The target is an anti-sigma factor antagonist from Verrucomicrobiota.

Target sequence: MEDEMNKNAFGADPTPERDRSNVLPLKGEIDLHVSPSVTASLNSMIEKKPQRLVVDLSDVTYIDSAGLAALIGAMQKVEGYGGKFLLAGLQETVRSIFEISRLDQVFQIFPDADAALAG

Starting minibinder sequence: SARELFRLFMSYFERYKDDPESADEAEAYLADGLYALKILYGRSEDPEERAELMELIDRMYRALRAFVRRREQ

In silico complex, binder last:
């Protein structure tokens, strides 16, 4: 687990990063070819039963029904153990896909991963 | 729309329902769609929307039951 503190010259000073162990960043087009690996990554994180699991979509330019199914399946598992499944960083084209199918009303969505982690 | 959500999941199911190697995925896709439709139903207070959601839930549930029975044969 990484510290959030920045260090100065007084000692060993790795720049601390926010704890991203429960953030899965995705990028590009999330389609049939990618969705099995997305599901596998989500299941690996879910095994640890994090209280918050964040999927960062800020670099995702497109998602189809296979990708959406992967997200819903993970949400169901996380909510099943009482955790929060959170999405972050929807680009405008992806947001439109969610709004057309009303998935913006199904998922809890944040402007970025930092907001999702704090919420 | 709720019909678009239904169509999204039903079309993926239809794509994979006859491939034995994808049967687990096809079944999961119907379950995922049902989960999402039920969330929308629980949040809706509009009687026409609730009636439409119930119709779509029933249709997807029937597809799931039929598929599960077929897999058990």
């Amino acid at each position: 687990m990484e510290d959030e503190m920045n260090k100065n010259a007084f000692g060993a000073d790795p720049t601390p990063e926010r704890d991203r162990s429960n953030v899965l960043p995705l990028k590009g087009e999330i389609d049939l070819h990618v969705s099995p690996s997305v599901t596998a990554s989500l299941n690996s994180m879910i095994e640890k039963k994090p209280q918050r699991l964040v999927v960062d979509l800020s670099d995702v330019t497109y998602i189809d029904s296979a990708g959406l199914a992967a997200l819903i399946g993970a949400m169901q598992k996380v909510e099943g153990y009482g955790g929060k499944f959170l999405l972050a960083g929807l680009q405008e084209t992806v947001r439109s896909i969610f709004e057309i199918s009303r998935l913006d009303q199904v998922f809890q969505i944040f402007p970025d991963a930092d907001a999702a982690l704090a919420g | 729309s709720a019909r678009e959500l239904f169509r999204l999941f039903m079309s993926y199911f239809e794509r994979y329902k006859d491939d034995p190697e994808s049967a687990d995925e096809a079944e999961a896709y119907l379950a995922d769609g049902l989960y999402a439709l039920k969330i929308l139903y629980g949040r809706s207070e509009d009687p026409e929307e609730r009636a439409e959601l119930m119709e779509l839930i029933d249709r997807m549930y029937r597809a799931l039951r039929a598929f599960v029975r077929r897999r058990e044969q």

All structures and outcomes described here are computed predictions, and none comes from an experiment.

The first step puts glutamine in place of Leu5, a residue in the binder's first helix that rests against the target's Leu103. The substitution is predicted to impair binding, so the starting design remains the baseline. No reliable bound arrangement emerges for the variant, which leaves no new contacts to examine. A polar amide is probably a poor partner for the target's nonpolar leucine.

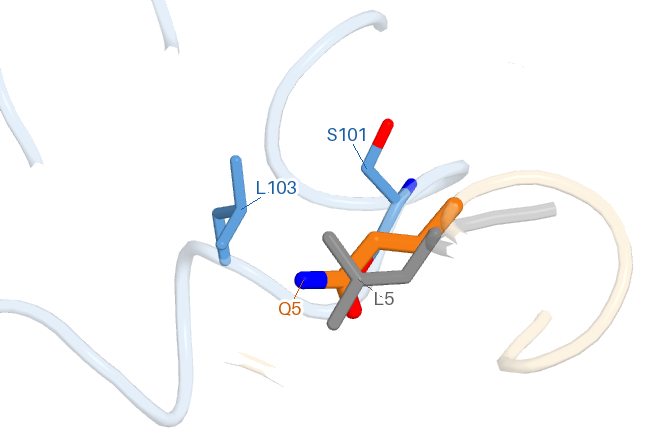
Glutamine in place of binder Leu5 near target Ser101 and Leu103, with the old side chain gray, the new one orange and target residues blue. Each close-up shows one of several predicted models, with close polar atoms joined by dashes; the description keeps to bonds found in a majority of the models.

The next step places phenylalanine at the position of Ser22, a binder loop residue with no consistent target contact. Predicted affinity is higher, and Phe22 joins the baseline. The ring lies against the target's Leu32, while binder Leu5 gains a contact with target Ser101. The likely benefit is that a large hydrophobic side chain covers a leucine that serine leaves exposed.

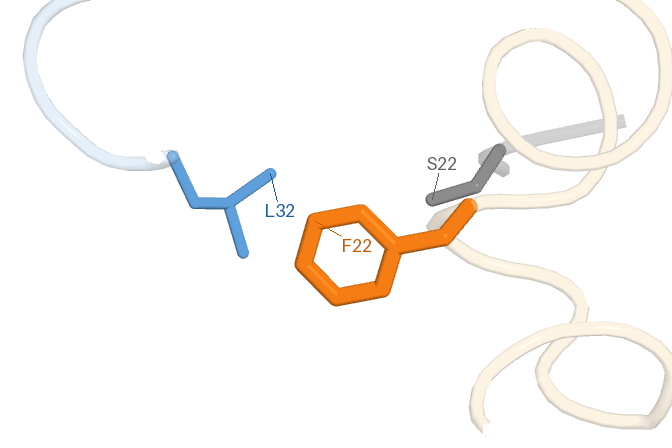
Phenylalanine in place of binder Ser22, beside target Leu32.

In the binder's second helix, leucine is tried in place of Tyr29, which touches the target's Ala69. The modelled interface improves greatly, and the substitution is kept. Leu29 sits against target Ser65, which binder Leu8 no longer contacts, and binder Glu25 now meets target Leu32. The smaller side chain may let this helix settle more comfortably against the target.

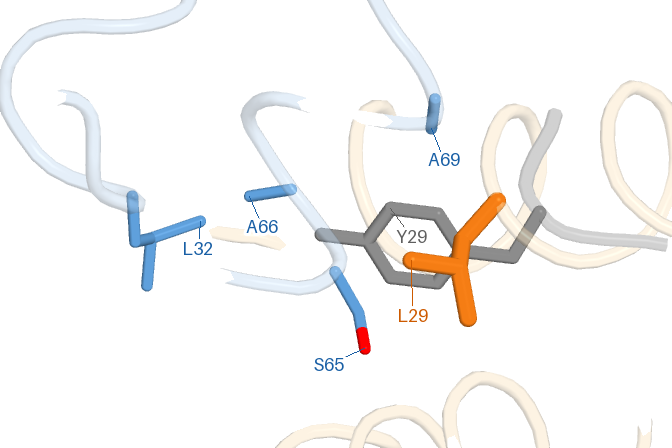
Leucine in place of binder Tyr29, with target Leu32, Ser65, Ala66 and Ala69.

The same position then receives valine in place of Leu29, the new neighbour of target Ser65. Predicted affinity is lower, so leucine stays. Valine only grazes the target's Ser65, Ala66 and Ala69. Together, the three residues tried here suggest a preferred size, with tyrosine too bulky and valine too short.

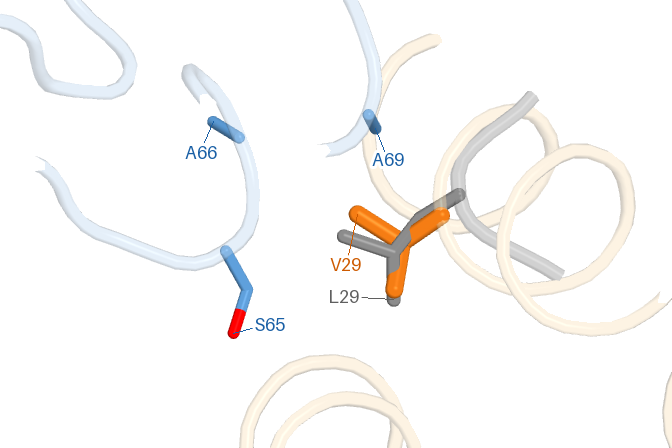
Valine in place of binder Leu29, with target Ser65, Ala66 and Ala69.

One turn along the helix, glutamate goes in place of the binder's Asp32, which contacts the target's Ala69 and Ile72. Predicted affinity is essentially unchanged, and the baseline keeps aspartate. Glutamate holds both contacts and also reaches target Gly73. Binder Leu8 and Phe9 pick up target Ser65, but binder Tyr35 loses its hydrogen bond to target Glu79. These shifts may offset one another, or each may matter little.

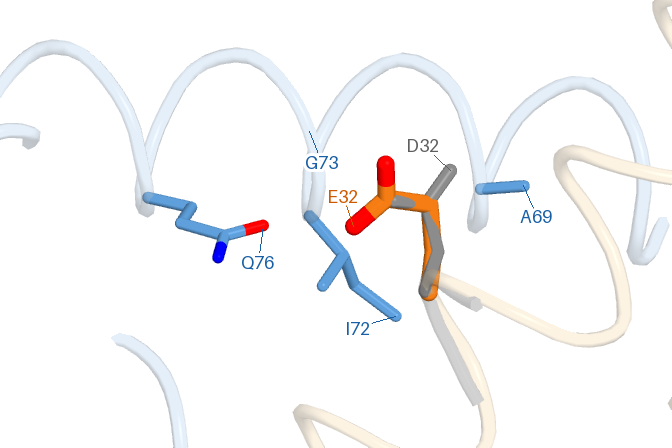
Glutamate in place of binder Asp32, with target Ala69, Ile72, Gly73 and Gln76.

Back in the first helix, leucine takes the place of Tyr12, whose side chain spans the target's Leu32, Asp64, Ser65 and Ala66. This is expected to enhance affinity, and Leu12 is carried forward. Of those four partners, it retains only Leu32 and Ala66. Elsewhere, binder Phe9, Glu25 and Leu29 gain contacts with target Ser65, Pro36 and Ala66, respectively, while the hydrogen bond from binder Tyr35 to target Glu79 disappears. A compact nonpolar residue may give its neighbours room to fit, even though it touches less of the target itself.

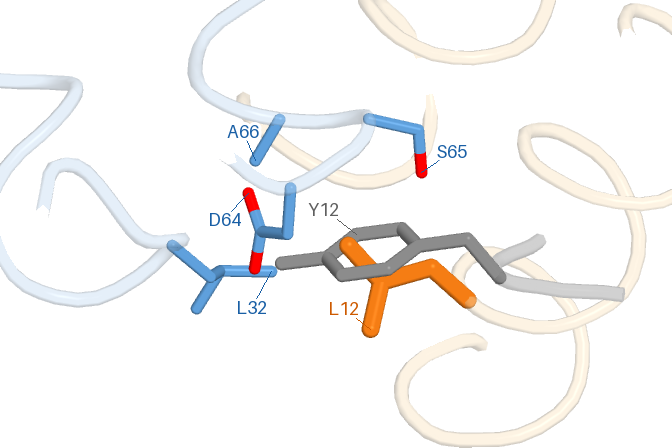
Leucine in place of binder Tyr12, with target Leu32, Asp64, Ser65 and Ala66.

Lysine in place of Glu25 reverses the charge of a second-helix residue that lies against the target's Leu32 and Pro36. The modelled interface deteriorates sharply, and glutamate is retained. Lysine still touches Leu32 but misses Pro36. Binder Leu12, Phe22 and Leu29 lose their respective contacts with target Leu32, His33 and Ser65, although Leu12 gains Ser65 and binder Tyr35 regains its bond to target Glu79. Glu25 has no modelled salt bridge to lose, so disturbed local packing is a plausible cause, and the role of charge is uncertain.

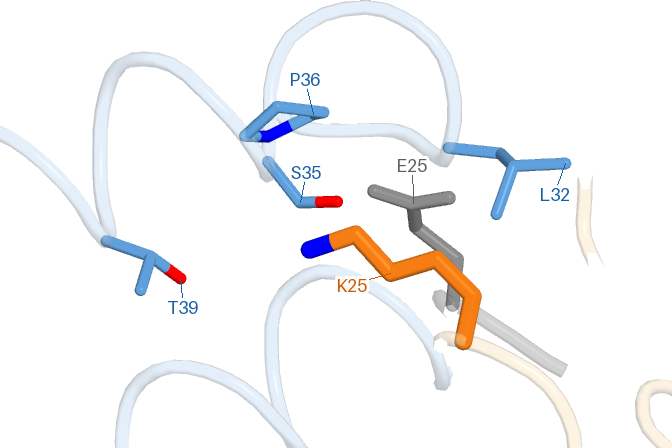
Lysine in place of binder Glu25, with target Leu32, Ser35, Pro36 and Thr39.

The following step puts glutamate in place of the binder's Leu12, which contacts target Leu32 and Ala66. The substitution is expected to reduce affinity and is not adopted. The new carboxylate lies close to the target's Asp64, so it probably trades a useful nonpolar contact for repulsion between negative charges.

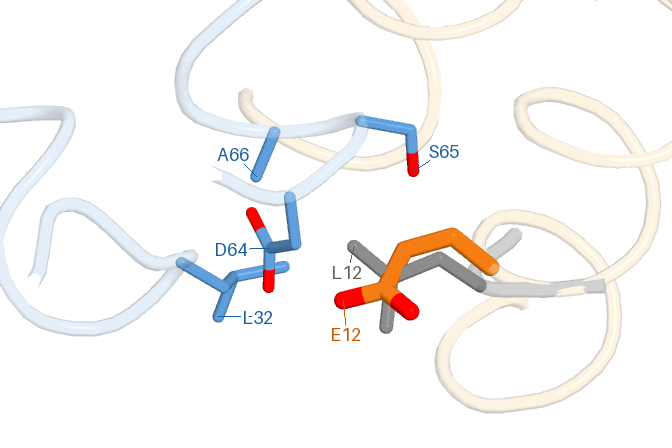
Glutamate in place of binder Leu12, with target Leu32, Asp64, Ser65 and Ala66.

Aspartate in place of the binder's Glu25 preserves the charge and shortens the side chain that meets target Leu32 and Pro36. Predicted affinity is much lower, and the baseline stands. Aspartate hardly reaches either residue, and binder Leu12, Phe22 and Leu29 lose contact with target Leu32, His33 and Ala66, respectively. Negative charge alone is evidently not enough. Considered alongside lysine, this suggests that the site suits glutamate's particular combination of length and end group.

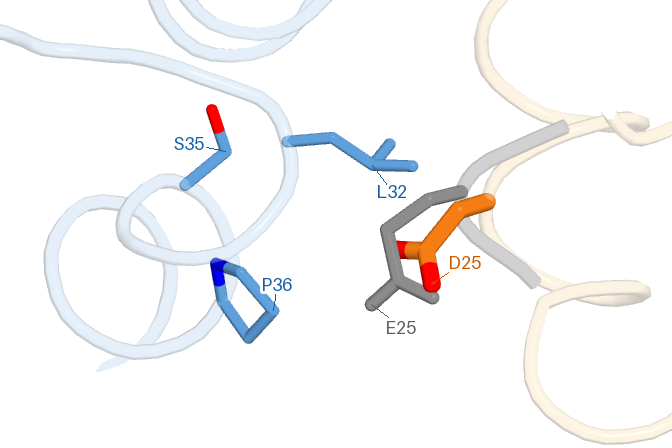
Aspartate in place of binder Glu25, with target Leu32, Ser35 and Pro36.

Toward the far end of the second helix, valine is tried in place of Leu40, which nestles against the target's Arg102 and Val106. This is predicted to impair binding severely, so Leu40 remains. Valine makes only marginal contact with either partner. It is shorter and branches closer to the backbone, and so probably leaves empty the space that leucine fills.

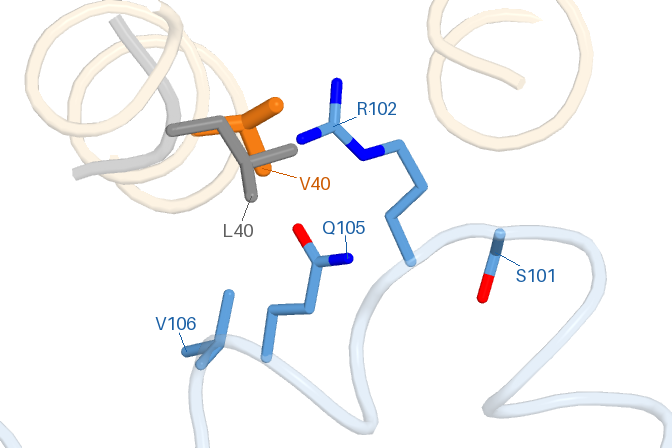
Valine in place of binder Leu40, with target Ser101, Arg102, Gln105 and Val106.

Next comes arginine in place of the binder's Tyr35, a second-helix residue lying across Ile72, Met75 and Gln76 of a target helix. The modelled interface deteriorates markedly, and tyrosine is kept. Arginine contacts Ile72 and Gln76 and forms a hydrogen bond to the latter, but it loses Met75. The added bond apparently cannot make up for a broad ring covering a largely nonpolar surface.

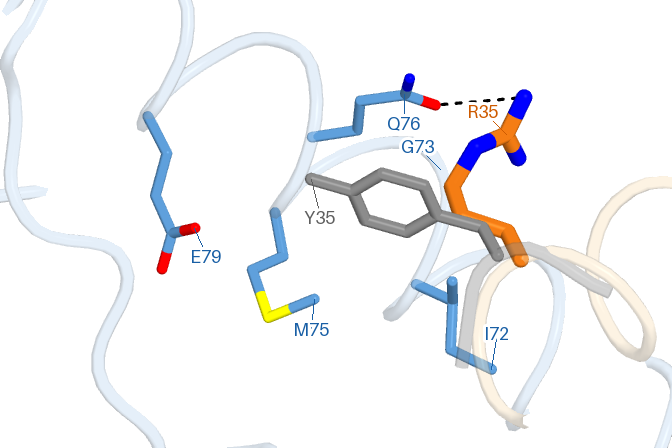
Arginine in place of binder Tyr35, with target Ile72, Gly73, Met75, Gln76 and Glu79.

Glutamine in place of the binder's Leu40 brings a polar group to the position that touches target Arg102 and Val106. The substitution is expected to reduce affinity greatly and is set aside. Glutamine forms hydrogen bonds to the backbone of target Ser101 and Arg102, but leucine's packing is gone; elsewhere, binder Leu12 gains target Ser65. Polar groups must give up bonds with water to pair at an interface, so the new bonds may repay little of the lost hydrophobic contact.

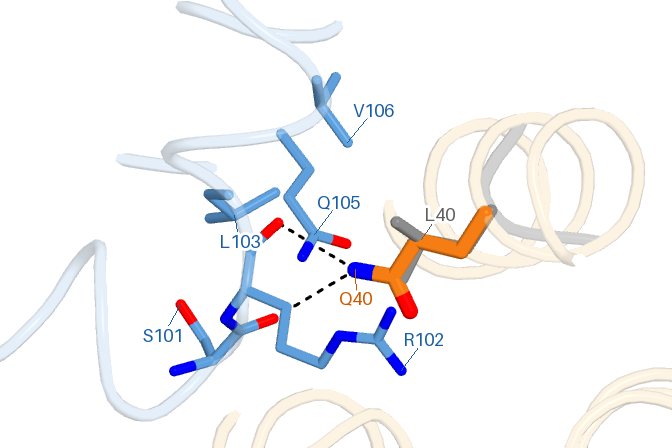
Glutamine in place of binder Leu40, with target Ser101, Arg102, Leu103, Gln105 and Val106.

Another step puts isoleucine in place of the binder's Leu5, which in the current baseline touches target Ser101 and Leu103. Predicted affinity is far lower, so leucine stays. Isoleucine touches the same two residues, and the contacts therefore do not explain the result. Its different branching might fit the surface or the helix less well.

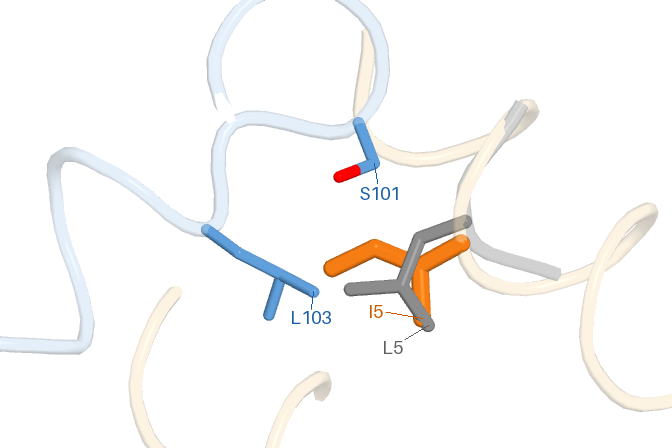
Isoleucine in place of binder Leu5, with target Ser101 and Leu103.

Serine is then tried in place of the binder's Tyr35, the partner of target Ile72, Met75 and Gln76. It is predicted to impair binding substantially, leaving the baseline as it is. Serine only brushes Ile72 and Gln76 and does not reach Met75, though binder Leu12 gains target Ser65. Since neither a long charged side chain nor a small hydroxyl-bearing one replaces tyrosine, the ring seems to be the important feature.

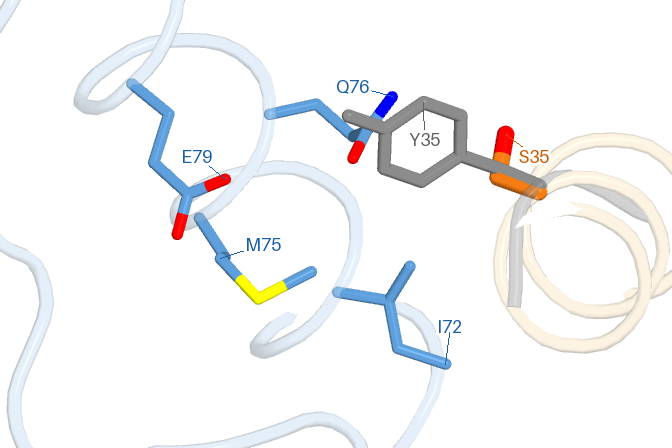
Serine in place of binder Tyr35, with target Ile72, Met75, Gln76 and Glu79.

Tyrosine in place of the binder's Leu40 sets an aromatic ring where leucine meets target Arg102 and Val106. The modelled interface deteriorates greatly, and Leu40 is again retained. Tyrosine touches Arg102 but not Val106, and the salt bridge from binder Glu49 to target Arg102 is lost, as is the contact between binder Leu12 and target Leu32. In exchange, binder Arg43 bonds to the backbone of target Val106, and binder Leu8 and Leu12 meet target Ser65. The ring is probably too large to sit here without shifting its surroundings.

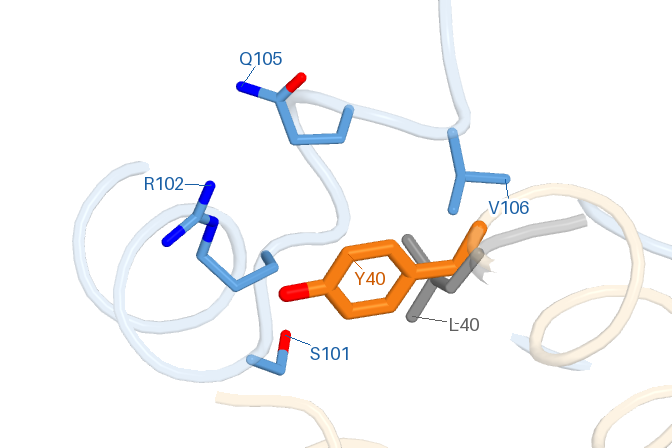
Tyrosine in place of binder Leu40, with target Ser101, Arg102, Gln105 and Val106.

Early in the second helix, methionine goes in place of Ala26, which has no regular contact with the target. Predicted affinity is higher, and Met26 enters the baseline. It reaches target Leu32, while binder Ala36 gains target Ile72. Binder Leu12 gives up target Leu32, and binder Leu29 gives up target Ala66. The long, flexible side chain probably helps bury the same target leucine that binder Phe22 covers.

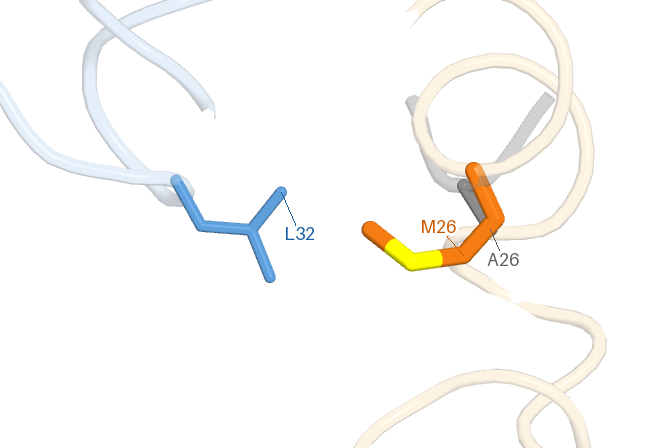
Methionine in place of binder Ala26, beside target Leu32.

The best design of the series carries leucine in place of both Tyr12 and Tyr29, phenylalanine in place of Ser22 and methionine in place of Ala26. Its predicted affinity is much higher than that of the starting design, and its interface is modelled with confidence.

Final sequence: SARELFRLFMSLFERYKDDPEFADEMEALLADGLYALKILYGRSEDPEERAELMELIDRMYRALRAFVRRREQ

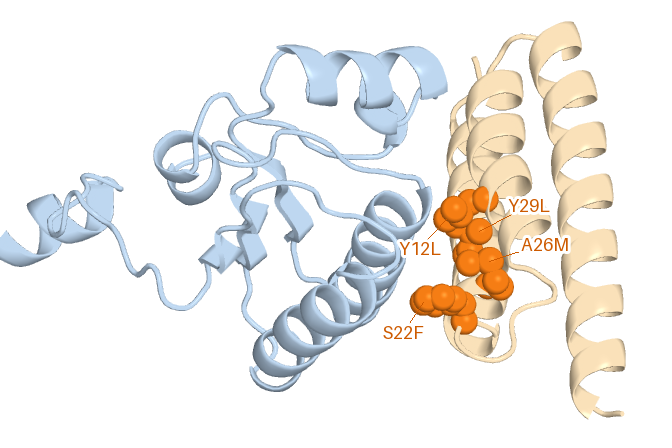
The whole final complex, with the target pale blue, the binder pale orange and the side chains that differ from the start shown as orange spheres.

The predictions favor a binder that fits well-sized, mostly nonpolar side chains against three areas of this target. Around the target's Leu32, His33 and Pro36, they favor large hydrophobic residues at binder positions 22 and 26, here phenylalanine and methionine. Position 25 does much better with glutamate than with aspartate or lysine.

Along the target helix from Ser65 to Gln76, the preference is for leucine at binder positions 12 and 29 and a tyrosine ring at 35, while position 32 accepts either acidic residue. The choices to avoid are tyrosine at 12 or 29, valine at 29, arginine or serine at 35, and a negative charge at 12, close to target Asp64. Binder Phe9 also lies broadly against this helix, though no step varies it.

Across the target's Ile100 to Val106, the predictions favor leucine at binder positions 5 and 40 over every alternative tried, whether polar, branched near the backbone or, at 40, aromatic. Hydrogen bonds from binder Ser1 and Arg43 to the target backbone and the salt bridge from binder Glu49 to target Arg102 accompany these leucines, but are not tested on their own. At positions 35 and 40 especially, the predictions favor preserving close hydrophobic packing over exchanging it for new hydrogen bonds.